# Swapping residues in an antibody Fv against a bacterial methyltransferase

The target was the inducible methylated-DNA--protein-cysteine methyltransferase from bacteria.

Target sequence: MNHGFFEQVYQIVAKIPEGQVATYSQIARALEQPHNARVVGWAMRQAPADRNLPCHRVVKKTGELAPAFTEQRALLENEGVPFDTRGRVQLTACNWNQ

Starting Fv, numbered sequentially along each chain: VH: QVQLQESGPGLVKPSETLSLTCTVSGFSISSSSLHWVRQAPGKGLEWLGVIIVGLQIRYNTPFTSRLTISVDTSKNQFSLKLSSVTAADTAVYYCAREDGDALAHWGQGTLVTVSS VL: EIVLTQSPDFQSVTPKEKVTITCRASQSVDDYLHWYQQKPDQSPKLLIKHASTLVSGIPSRFSGSGSGTDFTLTINSLEAEDAATYYCQQNDDIPPTFGQGTKLEIK

Modelled complex:
């Protein structure tokens, strides 16, 4: 019964360009599962380390980062992703719309 | 109008397979996230697994070798099978439907007793 | 897996009083924290989703607050029908988990 939704998430995430971000909701919509952004989050938490996926490029629709992903901000700053004074990604500047 | 109803044998012998069916109405089963949760007598709630119909099935780690969740969309039913049961599997079993990220709709529950 | 610890395990309360139940997560669950009420011999009933969103049809005396690791369910003026066991639940990470429950009784 597993249709490989997690793998489909990983394939989209792998395509997010350096310096850009996507939201969990964008990925869910791209997979025609707009109600399942939380399941995208489950897939991201289980991403295989040996795939070297750019998991840091996935953020909340508010621009907030995942709290448990402590190095996420530094990784995004190294790619030139802009942040506001509250520590949120400025999505209008770097949101990937693929 | 949303309804879920568990059914199945109330008594199962040790080492056998517990089999339950949840019959649903008032919503489309084919786009639903459907969960099984159990509660041992006098104890708390324990999540068993979810079927996101047509998309994904996930089981709680202790149950991955014994638990099967399946769906029959033509009958508006989804099912639970738990193999190799022991007395520790005695519980009230609930089916539940996720709506808005939370378990918004629950069946009434069915007690399954594992006893020789 | 994420452990949710509720406090207190049990509380005997007088009608009309304010009741506060806490839920602490072993790691951040953002706002993916939900509250359920279970009366004796009944199914759980969803009260609050996403930490603070009151479900339609639930009395306004119920409220929820918190984010991250520390969450609170408040009943501002306890009614007799609120005698029940209350559970928090997270589904930020798989597997979804429940707190151990808080039983409220009416004096």
């Amino acid at each position: 019964m597993n249709h490989g939704f997690f793998e489909q998430v990983y394939q989209i995430v792998a395509k997010i360009p350096e310096g850009q971000v996507a939201t969990y909701s964008q990925i869910a919509r791209a997979l025609e599962q707009p109600h399942n952004a939380r399941v995208v989050g489950w897939a991201m938490r289980q991403a295989p380390a040996d795939r070297n996926l750019p998991c840091h490029r996935v953020v909340k629709k508010t621009g907030e980062l995942a709290p448990a992903f402590t190095e996420q901000r530094a990784l995004l700053e190294n790619e030139g992703v802009p942040f506001d004074t509250r520590g949120r990604v400025q999505l209008t500047a770097c949101n990937w719309n693929q | 109008q949303v309804q879920l109803q568990e059914s199945g044998p109330g008594l199962v012998k040790p080492s056998e397979t517990l089999s339950l069916t949840c019959t649903v109405s008032g919503f489309s089963i084919s786009s639903s996230s459907l969960h099984w949760v159990r509660q041992a007598p006098g104890k708390g709630l324990e999540w068993l697994g979810v079927i996101i119909v047509g998309l994904q099935i996930r089981y709680n780690t202790p149950f991955t070798s014994r638990l099967t969740i399946s769906v029959d969309t033509s009958k508006n039913q989804f099912s639970l099978k738990l193999s190799s049961v022991t007395a520790a599997d005695t519980a009230v079993y609930y089916c539940a439907r996720e709506d808005g990220d939370a378990l918004a709709h629950w069946g009434q529950g069915t007690l399954v007793t594992v006893s020789s | 897996e994420i452990v949710l610890t509720q406090s207190p395990d049990f509380q005997s309360v007088t009608p009309k009083e304010k009741v506060t139940i806490t839920c602490r997560a072993s790691q951040s669950v953002d706002d993916y924290l939900h509250w359920y009420q279970q009366k004796p011999d009944q199914s759980p009933k969803l009260l609050i989703k996403h930490a603070s969103t009151l479900v339609s049809g639930i009395p306004s005396r119920f409220s929820g607050s918190g984010s991250g690791t520390d969450f609170t369910l408040t009943i501002n003026s306890l009614e007799a029908e609120d005698a029940a066991t209350y559970y928090c639940q997270q589904n930020d990470d798989i597997p979804p988990t429940f707190g151990q429950g808080t039983k409220l009784e009416i004096k």

Every structure and binding outcome here was predicted, with no affinity measurements behind it.

## Round 1: heavy I51V + light D92P

Heavy Ile51 in CDR-H2 had no lasting target contact, while light Asp92 in CDR-L3 formed a salt bridge with target Arg45. With valine and proline in their places, predicted affinity decreased sharply, and the starting design remained the parent.

No reliable pose emerged. Proline was the likelier culprit, since it removes the charge and constrains the loop, but neither swap was tested alone.

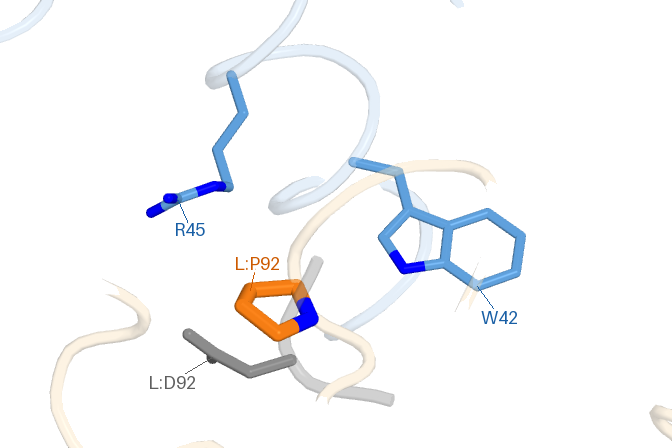
Light D92P with target Trp42 and Arg45, showing the old side chain in gray, the new one in orange and target residues in blue. The close-ups each come from a single predicted structure, whose polar contacts are dashed; the text goes by what most predictions agree on, which may be fewer bonds.

## Round 2: heavy L55G

Heavy Leu55 in CDR-H2 rested against target Phe5 and Gln33. The glycine variant was predicted to bind better and became the parent.

Gly55 made no persistent contact, and the pose shifted. Lost packing alone could not explain a gain; perhaps the smaller, more flexible residue let the loop settle more comfortably.

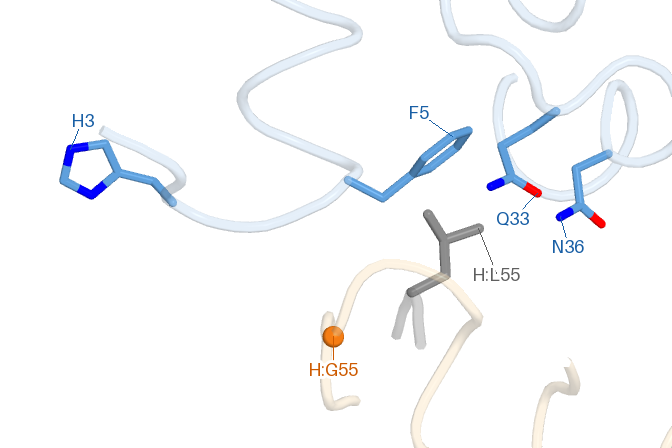
Heavy L55G with target His3, Phe5, Gln33 and Asn36.

## Round 3: light N91S

Light Asn91 in CDR-L3 lay against target Arg38 and made a backbone hydrogen bond to target Trp42. By the model, serine made the Fv far less likely to bind, so asparagine stayed.

The complex could not be placed with confidence. Serine may have been too short to preserve the fit against Arg38.

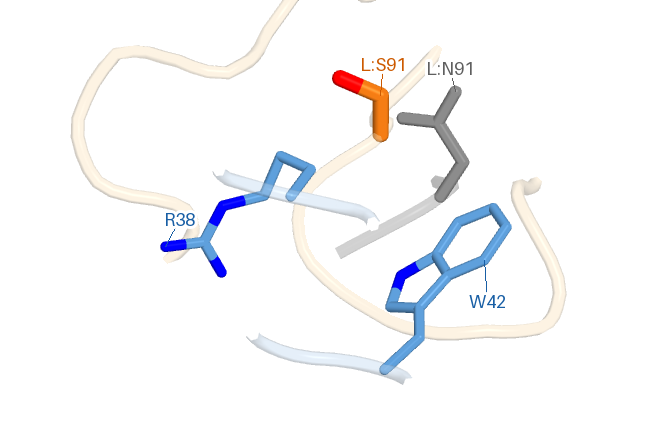
Light N91S with target Arg38 and Trp42.

## Round 4: heavy I52T

In the parent, heavy Ile52 in CDR-H2 touched target Phe6, Val39 and Trp42. The threonine variant was predicted to bind much worse and was dropped.

Its pose was too uncertain to read. A smaller side chain carrying a hydroxyl probably suited these three hydrophobic neighbors poorly.

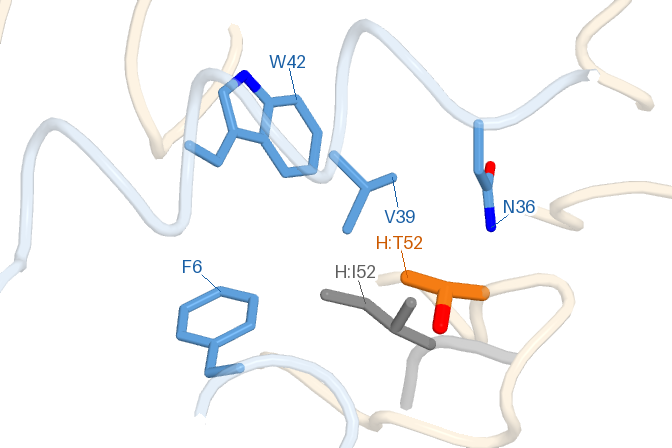
Heavy I52T with target Phe6, Asn36, Val39 and Trp42.

## Round 5: heavy I52F + light N91Q

This round enlarged both heavy Ile52, which met target Phe6, Val39 and Trp42, and light Asn91, which met target Arg38 and Trp42. Predicted affinity decreased steeply, and the parent was kept.

There was no dependable complex to inspect. Either the aromatic ring or the longer amide could have crowded the interface, and their effects could not be separated.

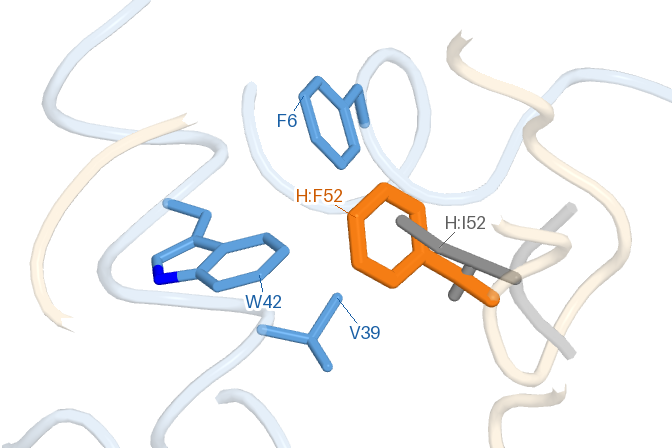
Heavy I52F with target Phe6, Val39 and Trp42.

## Round 6: light N91D

Aspartate put a negative charge on the shape of light Asn91, beside target Arg38 and Trp42. The variant was predicted to bind far worse and was set aside.

Asp91 kept both contacts and added a salt bridge to Arg38, while heavy Val53 reached target Asn36. However, heavy Asp101 lost its own bridge to Arg38, and heavy Arg58 lost its hydrogen bond to target Gln46. The new acid may have competed for an arginine that already had partners.

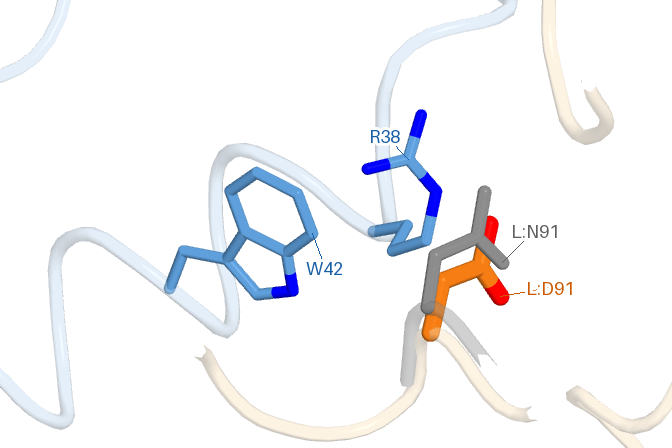
Light N91D with target Arg38 and Trp42.

## Round 7: light I94Q

Light Ile94 in CDR-L3 sat against target Trp42 and Gln46. Glutamine brought a large decrease in predicted affinity, so isoleucine was retained.

No trustworthy pose resulted. A flexible polar amide was presumably a poor substitute for hydrocarbon beside the tryptophan ring.

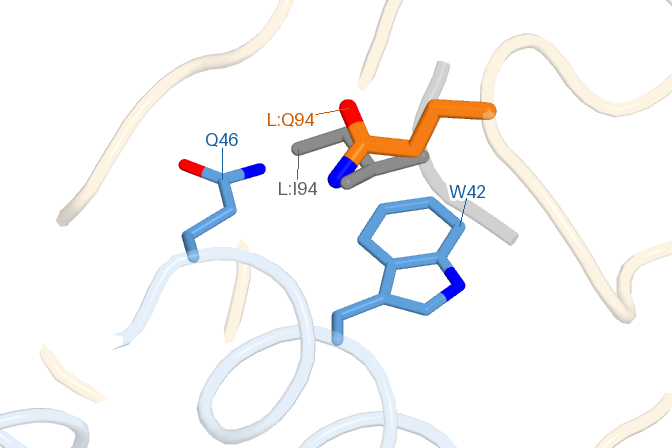
Light I94Q with target Trp42 and Gln46.

## Round 8: heavy V50M + heavy Q56M

In CDR-H2, heavy Val50 only grazed target Trp42, while heavy Gln56 leaned on target Phe6 and hydrogen-bonded to its backbone. The double methionine variant was less likely to bind, by the model, and was not kept.

Met50 packed against Trp42 and Met56 still touched Phe6, but the backbone bond vanished, as did the bond from heavy Arg58 to target Gln46. Those losses may have outweighed the added packing, though neither swap could be blamed alone.

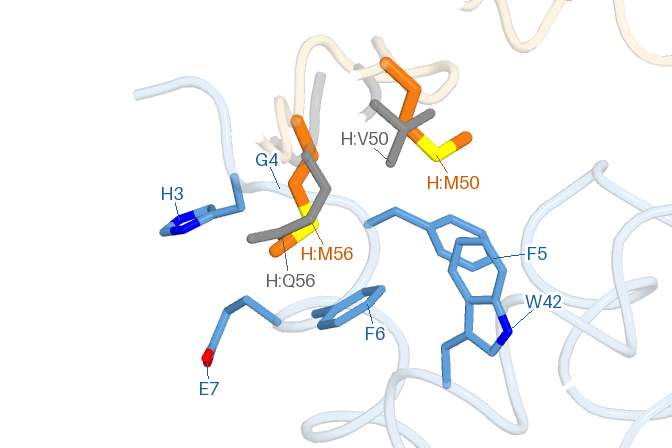
Heavy V50M + heavy Q56M with target His3 through Glu7 and Trp42.

## Round 9: heavy G54Q + heavy D101E

Heavy Gly54 in CDR-H2 brushed target Gly4 and Phe5, and heavy Asp101 in CDR-H3 held target Arg38 through packing and a salt bridge. Together the swaps decreased predicted affinity, leaving the parent in place.

Gln54 gained a hydrogen bond to target Gln8, but Glu101 hardly met Arg38 despite keeping the charge. The lost bridge plausibly cost more than the new bond returned, although the pairing left that unproven.

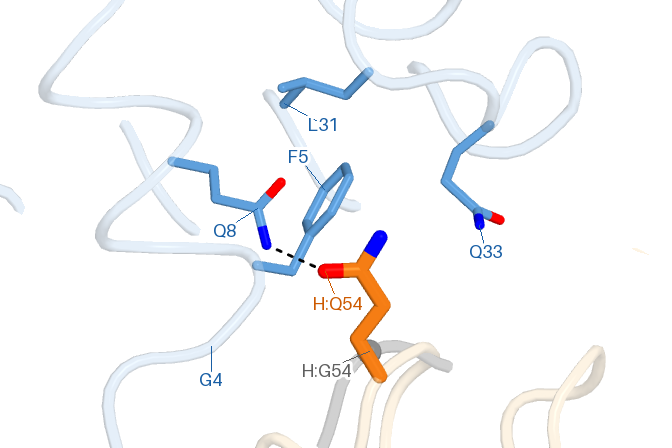
Heavy G54Q with target Gly4, Phe5, Gln8, Leu31 and Gln33.

## Round 10: heavy Q56E

Heavy Gln56, which touched target Phe6 and bonded to its backbone, became the similarly sized glutamate. Predicted affinity increased, and the swap joined heavy L55G in the parent.

Glu56 kept the packing and hydrogen-bonded to the backbones of both target Phe5 and Phe6. These residues lay at the start of a helix, where exposed backbone NH groups likely welcomed a carboxylate.

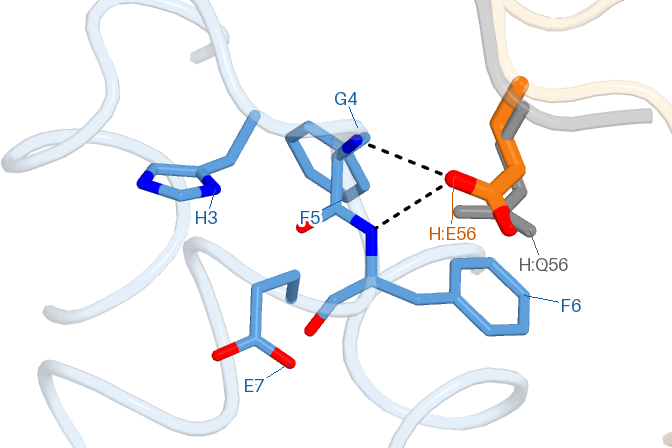
Heavy Q56E with target His3 through Glu7.

## Round 11: light N91Y + light I94V

Light Asn91 now made backbone hydrogen bonds to target Arg38 and Trp42 and rested on Arg38, while light Ile94 contacted target Trp42 and Gln46. The model rated the double variant much less likely to bind, and it was discarded.

No convincing pose was found. Tyrosine may have been too bulky and valine too short, but their separate effects remained unknown.

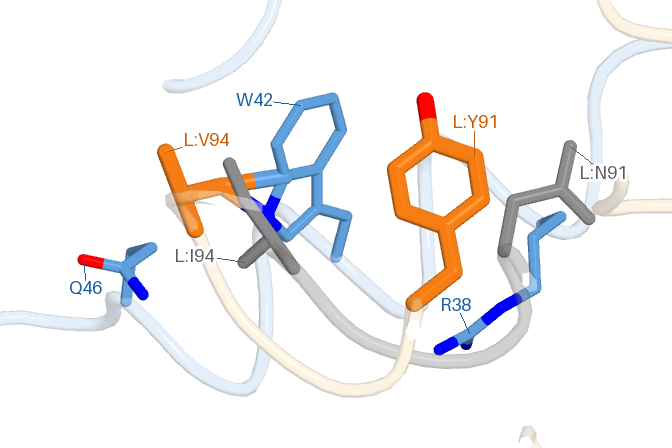
Light N91Y + light I94V with target Arg38, Trp42 and Gln46.

## Round 12: heavy S33N + heavy E56S

Heavy Ser33 in CDR-H1 had no regular target partner, whereas heavy Glu56 bonded to the backbones of target Phe5 and Phe6 and lay against Phe6. This pair was predicted to bind better, and both swaps entered the parent.

Asn33 hydrogen-bonded to target Asn36, and Ser56 preserved the glutamate's contacts, suggesting that they needed no charge. Heavy Ile52 also gained packing against target Phe5, and heavy Val53 a backbone hydrogen bond to target Gln33. The gain could have come from the new asparagine, a closer fit around serine, or both.

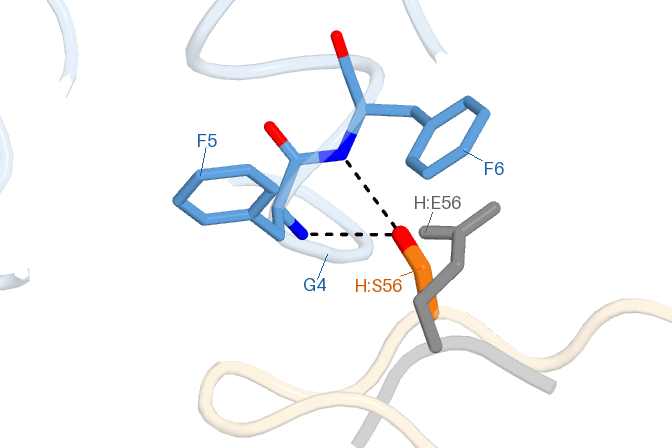
Heavy E56S with target Gly4, Phe5 and Phe6.

## Round 13: heavy S56W

Tryptophan replaced heavy Ser56, which had touched target Phe6 and bonded to the backbone there and at target Phe5. Predicted affinity decreased, so serine stayed.

Trp56 lay against both phenylalanines but made neither hydrogen bond, and heavy Arg58 lost its bond to target Gln46. As with methionine, hydrophobic contact apparently could not replace the polar ones.

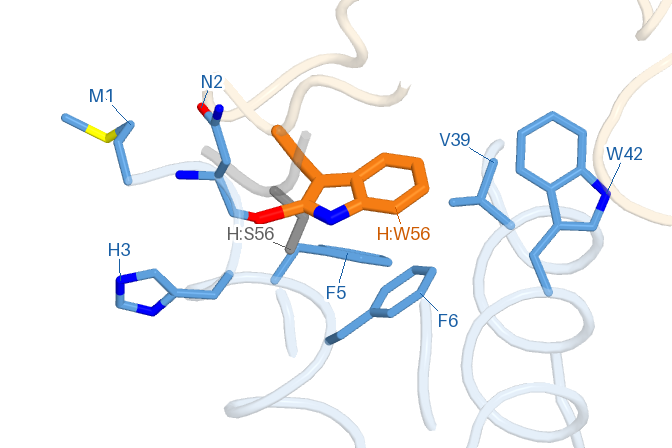
Heavy S56W with target residues including Phe5, Phe6, Val39 and Trp42.

## Round 14: light I94L

Light Ile94, against target Trp42 and Gln46, became its isomer leucine. Predicted affinity was essentially unchanged, and the parent was retained.

Leu94 kept Trp42 but gave up Gln46, while heavy Ile52 picked up contact with Trp42. An aliphatic side chain of equal size seemed sufficient to cover the ring.

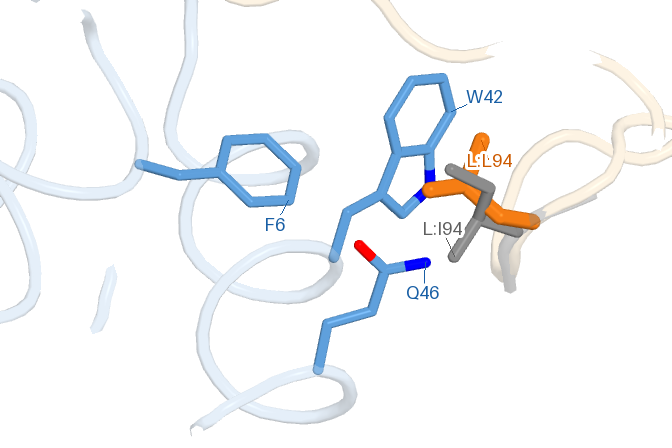
Light I94L with target Phe6, Trp42 and Gln46.

## Round 15: light Y32F

Light Tyr32 in CDR-L1 rested on target Arg38. The phenylalanine variant was predicted to bind about as well as the parent and was not adopted.

Phe32 made the same contact, suggesting that the ring did the work and the hydroxyl added little.

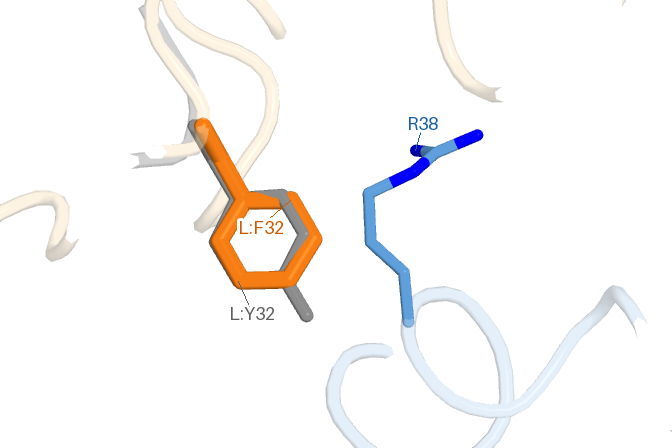
Light Y32F with target Arg38.

## The final design and what the target favored

The best design came from round 12 and carried heavy S33N + L55G + Q56S, with the light chain unchanged. It was predicted to bind far better than the start, with a confidently modelled interface.

Final sequence: VH: QVQLQESGPGLVKPSETLSLTCTVSGFSISSSNLHWVRQAPGKGLEWLGVIIVGGSIRYNTPFTSRLTISVDTSKNQFSLKLSSVTAADTAVYYCAREDGDALAHWGQGTLVTVSS VL: EIVLTQSPDFQSVTPKEKVTITCRASQSVDDYLHWYQQKPDQSPKLLIKHASTLVSGIPSRFSGSGSGTDFTLTINSLEAEDAATYYCQQNDDIPPTFGQGTKLEIK

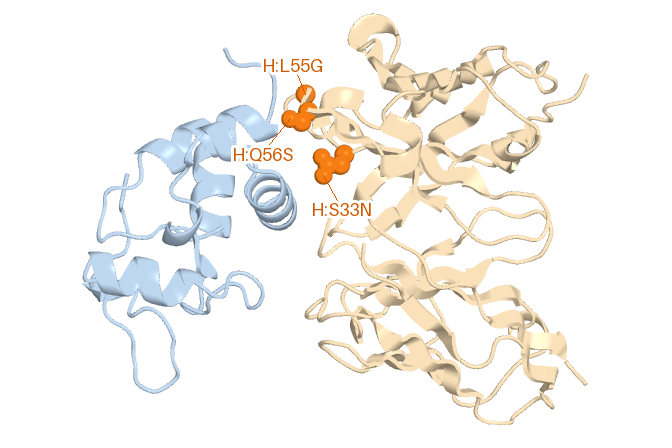
The whole final complex, with the target pale blue, the binder pale orange and side chains that differ from the start as orange spheres.

The predictions favored acids facing the target's basic residues: heavy Glu98 and Asp101 at Arg38, light Asp92 and Asp93 at Arg45, and light Asp30 at Lys60. Around target Arg38, they also favored light Asn91 and accepted either tyrosine or phenylalanine at light 32.

The hydrophobic surface suited medium aliphatic side chains, with heavy Ile52 against target Phe5 and Val39, and isoleucine or leucine at light 94 joining light Pro96 on target Trp42. In CDR-H2, the model preferred glycine at heavy 55 and a hydrogen-bond acceptor, such as serine or glutamate, at heavy 56. Heavy Asn33 and Arg58 added bonds to target Asn36 and Gln46, respectively, though their own contributions were never isolated.

The predictions argued against replacing light Asn91, even with an acid that gained a salt bridge, and against polar side chains at heavy 52 or light 94 and large hydrophobic ones at heavy 56. Proline at light 92, phenylalanine at heavy 52 and glutamate at heavy 101 also looked risky, but each was seen only alongside a second swap.